# Shaping a nanobody against a bacterial DUF433 protein

The target was a bacterial DUF433 domain-containing protein: MQNLTRITRNPEVMGGKPCIRGMRVTVGTIVGLMASGHSANDILKAYPYLEEADIYEALAYAAWRAEEIEVLLIRA

The starting binder was a nanobody (VHH): QLQLVESGGGLVQAGGSLRLSCTASGSASAMGWFRQGPGKEREFVAVIDVSDGRTYYVDSVKGRFTISRDNAKNTLYLQMNSLKSEDTAVYYCAAFLRDRPFRVYWGKGTRVTVSS

The predicted pose of the binder on its target:
Amino acid sequence: MQNLTRITRNPEVMGGKPCIRGMRVTVGTIVGLMASGHSANDILKAYPYLEEADIYEALAYAAWRAEEIEVLLIRA
Amino acid sequence: QLQLVESGGGLVQAGGSLRLSCTASGSASAMGWFRQGPGKEREFVAVIDVSDGRTYYVDSVKGRFTISRDNAKNTLYLQMNSLKSEDTAVYYCAAFLRDRPFRVYWGKGTRVTVSS
């Protein structure tokens, strides 16, 4: 999504997973932390190299790609 | 299943204003607006975190659009001012749930046309 400038995909970083600003921090990691009950503020305190915009761009990216449902992985 | 119903779209002259509404049938962790212009992919517009009210906007709408929420009515708003022809799109409400797996629910959309 072209208006999400903080989301990067590089085959050399995390196998090409969507990451934050080229760092080894994935969109999935951010969304997973929020899904575990952490607020954006909690995440920023624990990960000082992240910025507020990183978190909300990760959410927007996940919403744009929301059809990637992981429900079947539970049975593995 | 969370249901989202958008309203408030219509035809407006450039420079004008519109307020979109989205009523949700249940609670969400965050809510937002996306839009899809003619021949384009759906793109992000704005999001609000329900827990603390923090907001984030795409650069192209900063200063012109304001996202807000009425907790008592479980209703999301998008106030759109200083509208431009490039804002013409179908606007979709989205709700983000903190479930496993992470889930996003979409409304059917409301059409906004900005005439020059």

The site was a mostly helical surface of the target, with a hydrophobic patch (V31, M34, L59, A60, A62 and A63) next to Y56 and the acidic E52 and E57. Target M1, N3 and L4 added contacts from the N-terminus. Residues are numbered sequentially along each chain, not by an antibody scheme, and both chains happen to have a Y56.

Each variant was compared with the reference, meaning the best design up to that point. All structures and effects here are a model's predictions, plausible but untested by experiment.

## 1. R54L

Binder R54, which lay against target E52 and formed a salt bridge with it, became leucine. The variant was predicted to bind worse, and the reference stayed. No reliable pose emerged, but leucine cannot pair with a carboxylate, so the missing charge is a likely cause.

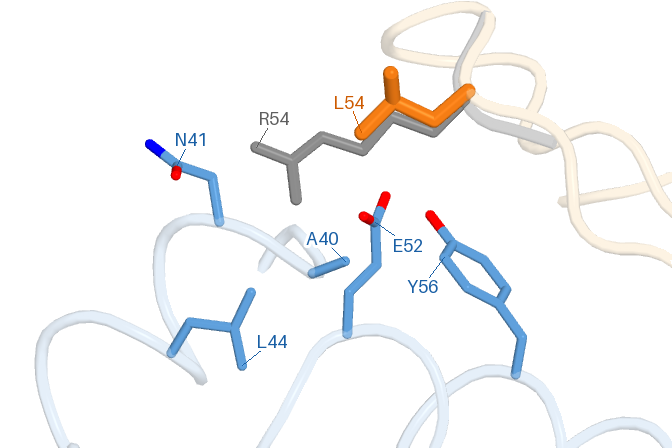
R54L laid onto the reference pose near target N41, E52 and Y56, with the old side chain gray, the new one orange and target residues blue. In every panel, a dashed line is a polar contact in that particular model; the text counts only contacts that most of the models share.

## 2. F102L

Leucine replaced binder F102, whose ring rested on target V31, L59 and A62. The edit was predicted to be neutral and was not kept. L102 touched target V31 and A35, while binder R100 gained a hydrogen bond to target S36. These new contacts may have offset the loss of the ring.

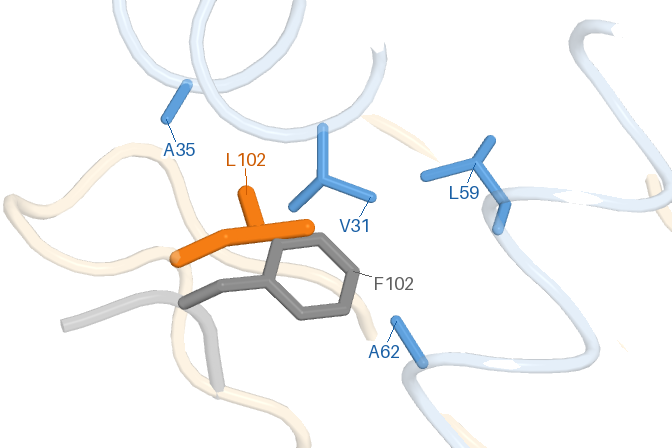
F102L beside target V31, A35, L59 and A62.

## 3. R98S

Binder R98 only grazed target M34, A35, G37 and H38. Shortening it to serine was predicted to diminish binding, so arginine stayed. The variant could not be placed with confidence. Perhaps arginine's long hydrocarbon stem gave this surface some cover that a small polar residue could not.

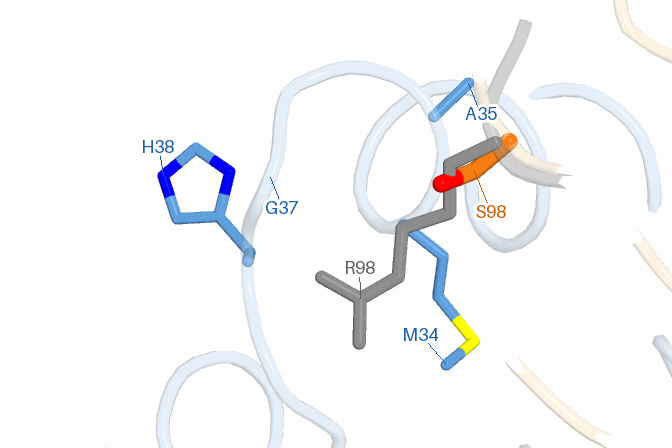
R98S laid onto the reference pose, with target M34, A35, G37 and H38.

## 4. F102R

This edit put arginine in place of binder F102, the ring on target V31, L59 and A62. It was predicted to be deleterious and was dropped. The pose was uncertain, though burying a charge among these nonpolar side chains would probably be costly.

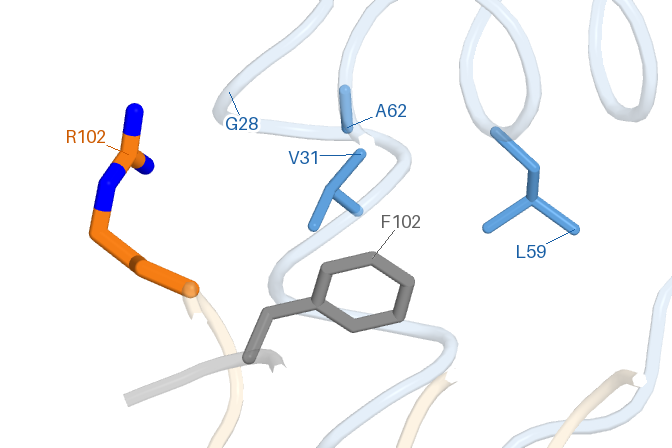
F102R with target G28, V31, L59 and A62.

## 5. D49S

Binder D49, which touched target Y56 and hydrogen-bonded to it, became serine. Predicted binding was about the same, and the reference was retained. The nanobody, however, took a different pose, with S49 just brushing target A63 and E67. The tie therefore says little about whether D49 was dispensable in the original arrangement.

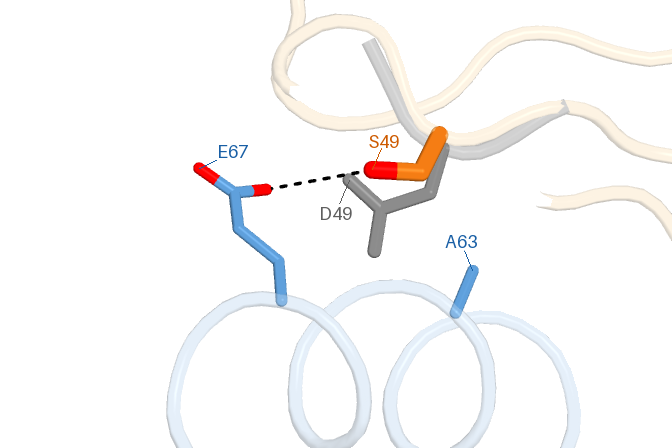
D49S near target A63 and E67, with the old binder laid onto the new pose.

## 6. R98E

Glutamate reversed the charge of binder R98, which sat loosely by target M34, A35, G37 and H38. This variant was predicted to bind worse and was set aside. It had no dependable pose, but a carboxylate would plausibly find little here to repay the cost of shedding its water.

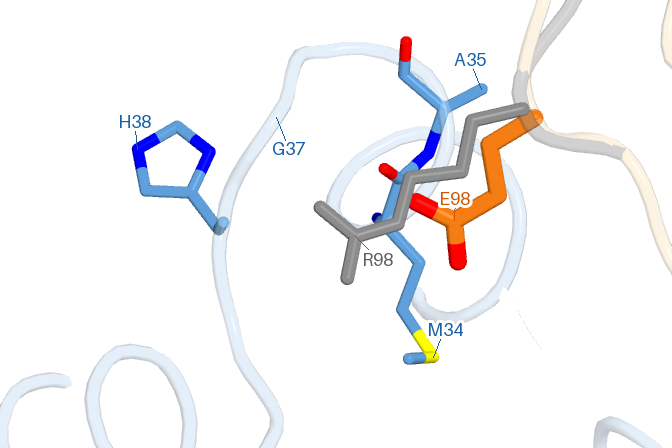
R98E laid onto the reference pose, beside target M34, A35, G37 and H38.

## 7. R98M

Binder R98, with its glancing contacts to target M34, A35, G37 and H38, next became methionine. The edit was predicted to boost binding greatly, and this variant became the reference.

M98 settled against target M34 and L59, while binder F102 gave up its own contact with L59. Methionine is long and flexible like arginine but uncharged, so it probably suited the hydrophobic patch in a way that arginine, serine and glutamate did not.

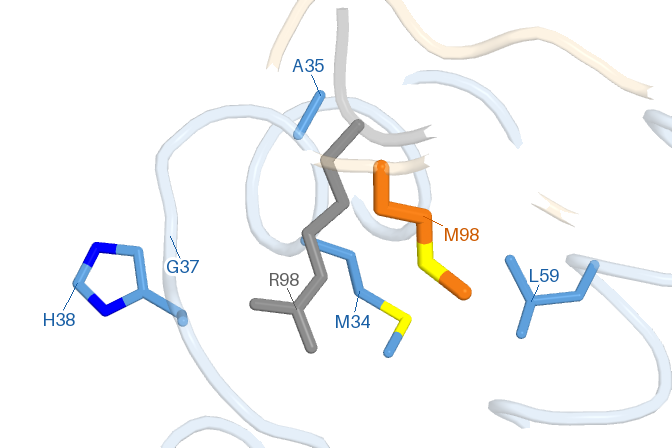
R98M with target M34, A35, G37, H38 and L59.

## 8. F96Y

Binder F96 lay on target L59 and A63, and a change to tyrosine added a hydroxyl to its ring. This was predicted to be beneficial, so Y96 joined M98 in the reference. The new ring touched the same target residues, leaving the gain unexplained by the contacts.

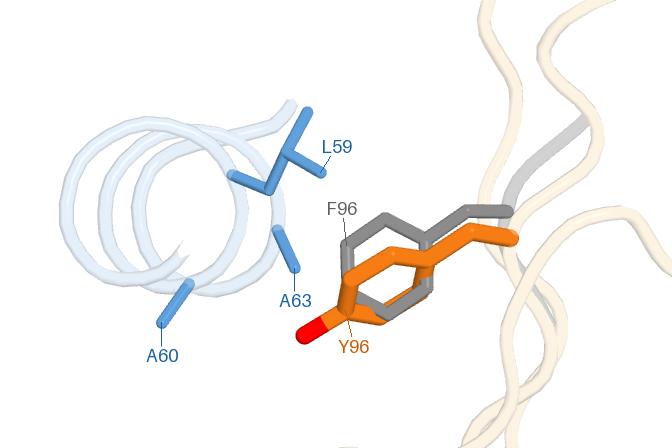
F96Y beside target L59, A60 and A63.

## 9. F102L

Leucine again replaced binder F102, which now touched target V31 and A62 in a design carrying M98 and Y96. The variant was predicted to bind far worse, and F102 stayed.

L102 reached only target V31, although binder Y96 gained a hydrogen bond to the backbone of target L59. The contacts with target A35 and S36 gained in variant 2 did not recur, which may explain the difference. An edit tolerated in one background can be costly in another.

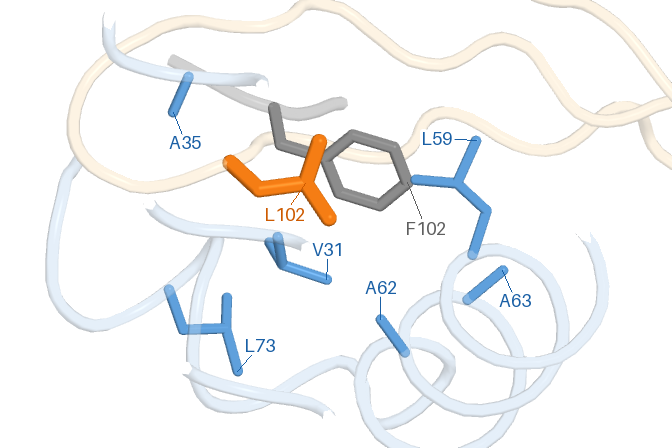
F102L with target V31, A35, L59, A62, A63 and L73.

## 10. A30I

Binder A30, which had no consistent contact with the target, was enlarged to isoleucine. The result was predicted to bind better and became the reference.

I30 only skimmed target M34 and L59. Elsewhere, binder D52 gained hydrogen bonds to the backbones of target A40 and N41 and to the N41 side chain. The benefit may thus have been partly indirect, with the bulkier residue helping to position the loop carrying D52.

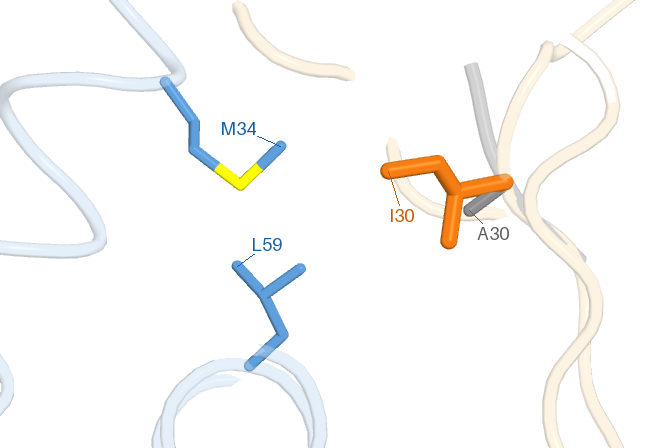
A30I near target M34 and L59.

## 11. Y96V

Valine replaced binder Y96, which covered target L59 and A63. Binding was predicted to diminish sharply, so tyrosine remained. No trustworthy pose was found, but short, branched valine probably could not span the surface that the ring had covered.

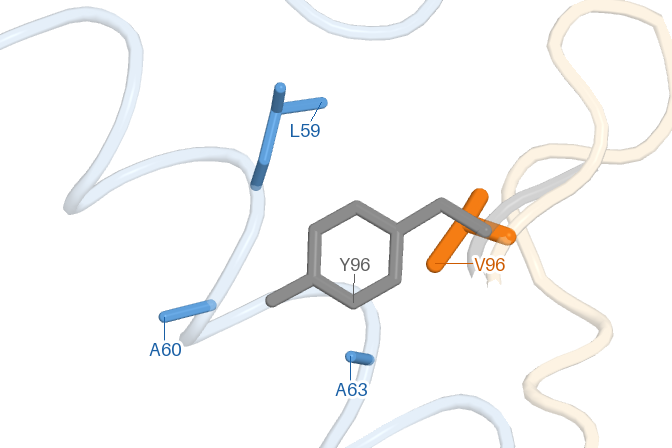
Y96V laid onto the reference pose, with target L59, A60 and A63.

## 12. Y96L

The same binder tyrosine on target L59 and A63 was changed to leucine. This edit was predicted to be strongly deleterious and was discarded. The pose was again uncertain. Since leucine is longer than valine and still hydrophobic, the series suggests a need for a flat aromatic ring.

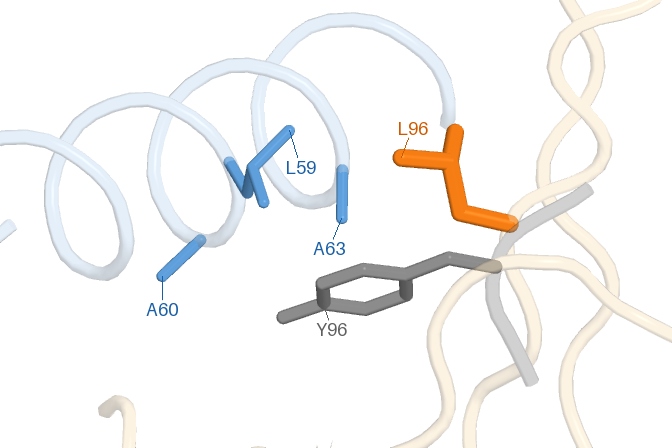
Y96L beside target L59, A60 and A63.

## 13. Y56F

Binder Y56 rested on target A53, Y56 and E57 and hydrogen-bonded to E57. Phenylalanine removed only its hydroxyl. The variant was predicted to bind far worse and was not kept.

The ring held the same neighbors but lost the bond to target E57. Binder D49 also stopped leaning on target Y56, and binder D52 lost its bonds to the target backbone. New contacts from binder F34 to target A63 and binder Y96 to the target L59 backbone did not compensate. The hydroxyl likely anchored this side of the interface.

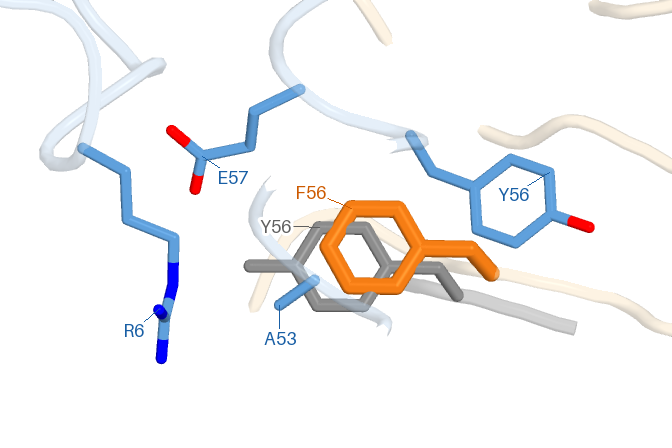
Binder Y56F with target R6, A53, Y56 and E57.

## 14. Y56L

Leucine took the place of binder Y56, removing the ring on target A53, Y56 and E57 along with its hydroxyl. The edit was predicted to diminish binding greatly, and the reference stood.

L56 shifted to target E52, I55 and Y56. Despite some gains on the hydrophobic patch, binder F44 lost its backbone hydrogen bond to target N3, and binder D52 let go of the target backbone. Without the link to target E57, the nanobody seems to have sat differently.

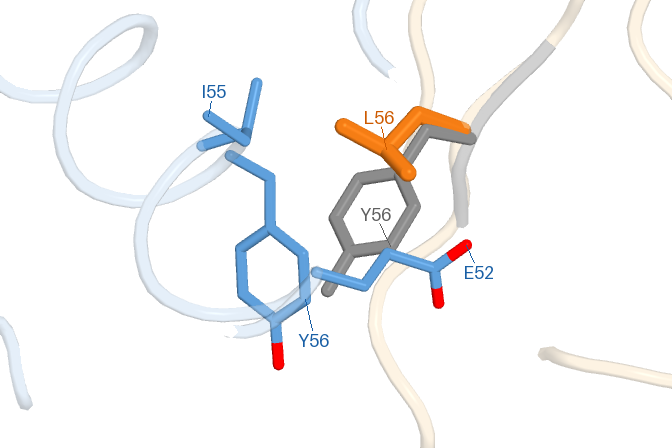
Binder Y56L near target E52, I55 and Y56, with the old binder laid onto the new pose.

## 15. Y56A

Binder Y56, the partner of target A53, Y56 and E57, was trimmed to alanine. This variant was predicted to bind much worse and was dropped. A56 touched only target Y56, binder D49 lost its hold on that residue, and binder F34 traded target M1 for A63. The tyrosine probably supported nearby contacts as well as making its own.

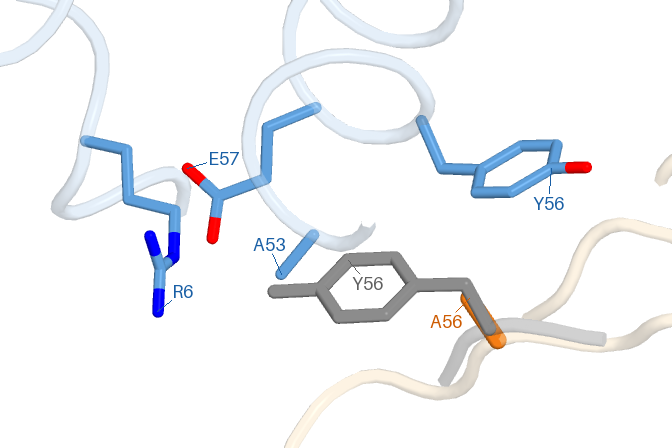
Binder Y56A with target R6, A53, Y56 and E57.

## 16. Y56I

Isoleucine was substituted for binder Y56 at its seat on target A53, Y56 and E57. The edit was predicted to be highly deleterious, so tyrosine stayed. There was no reliable pose to inspect, but like the other replacements here, isoleucine has no side-chain group that could hydrogen-bond to target E57.

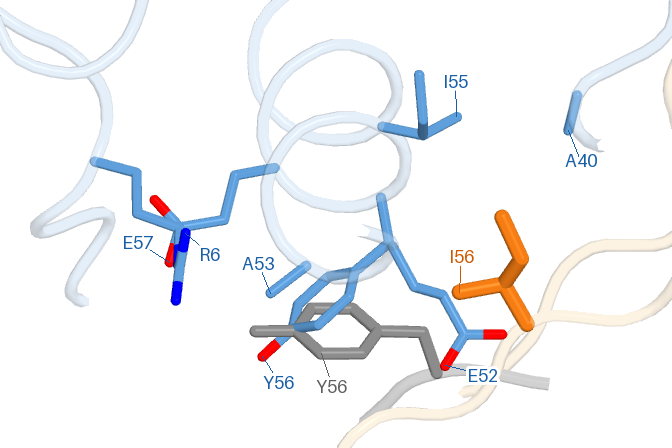
Binder Y56I among target E52, A53, I55, Y56 and E57.

## 17. M98F

Binder M98, nestled against target M34 and L59, became phenylalanine. The change was predicted to be neutral, and methionine was retained. F98 kept those contacts and added target A35, while binder F34 picked up target A63. Hydrophobic bulk seemed to matter more here than exact shape.

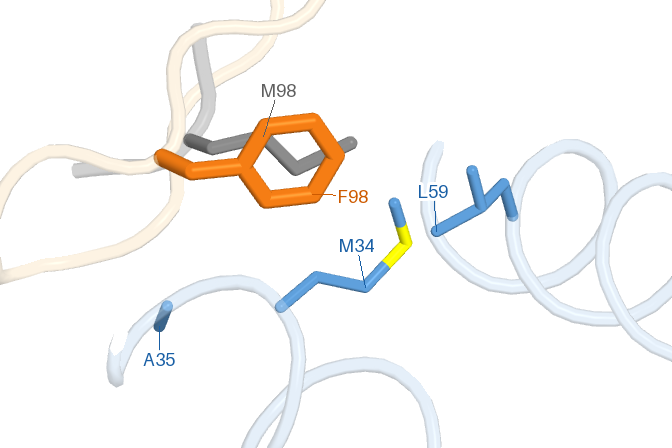
M98F beside target M34, A35 and L59.

## The final design

The best design overall was variant 10, which carried A30I, F96Y and R98M and was predicted to bind far better than the start, with a confidently modelled interface.

Its sequence was: QLQLVESGGGLVQAGGSLRLSCTASGSASIMGWFRQGPGKEREFVAVIDVSDGRTYYVDSVKGRFTISRDNAKNTLYLQMNSLKSEDTAVYYCAAYLMDRPFRVYWGKGTRVTVSS

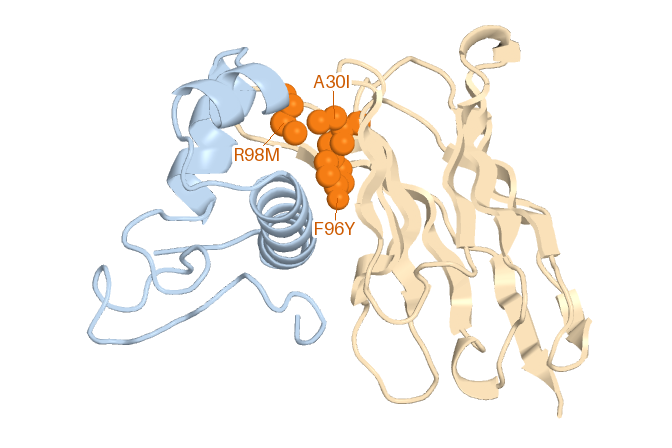
The final complex, with the target pale blue, the binder pale orange and the side chains from A30I, F96Y and R98M as orange spheres.

## What this target wants from a binder

On the hydrophobic patch, the predictions favored large, uncharged side chains. Binder position 98 did best with methionine or phenylalanine against target M34 and L59. Position 96 favored an aromatic ring, preferably tyrosine, over target L59 and A63, and position 102 favored phenylalanine across target V31, A62 and A63. Isoleucine was preferred to alanine at binder position 30, on the rim.

On the polar side, the predictions favored specific partners: binder Y56 with its hydroxyl on target E57, and binder R54 paired with target E52. Hydrogen bonds from binder D49 to target Y56 and from binder D52 to target A40 and N41 accompanied them. Binder F34, F44, V47, V58, V104 and W106 completed the modelled interface but were never varied.

The predictions argued against serine or charged residues at binder position 98, valine or leucine at 96, leucine at 54, and every replacement tried for Y56. At binder position 102 they disfavored arginine, and also leucine once M98 and Y96 were in place.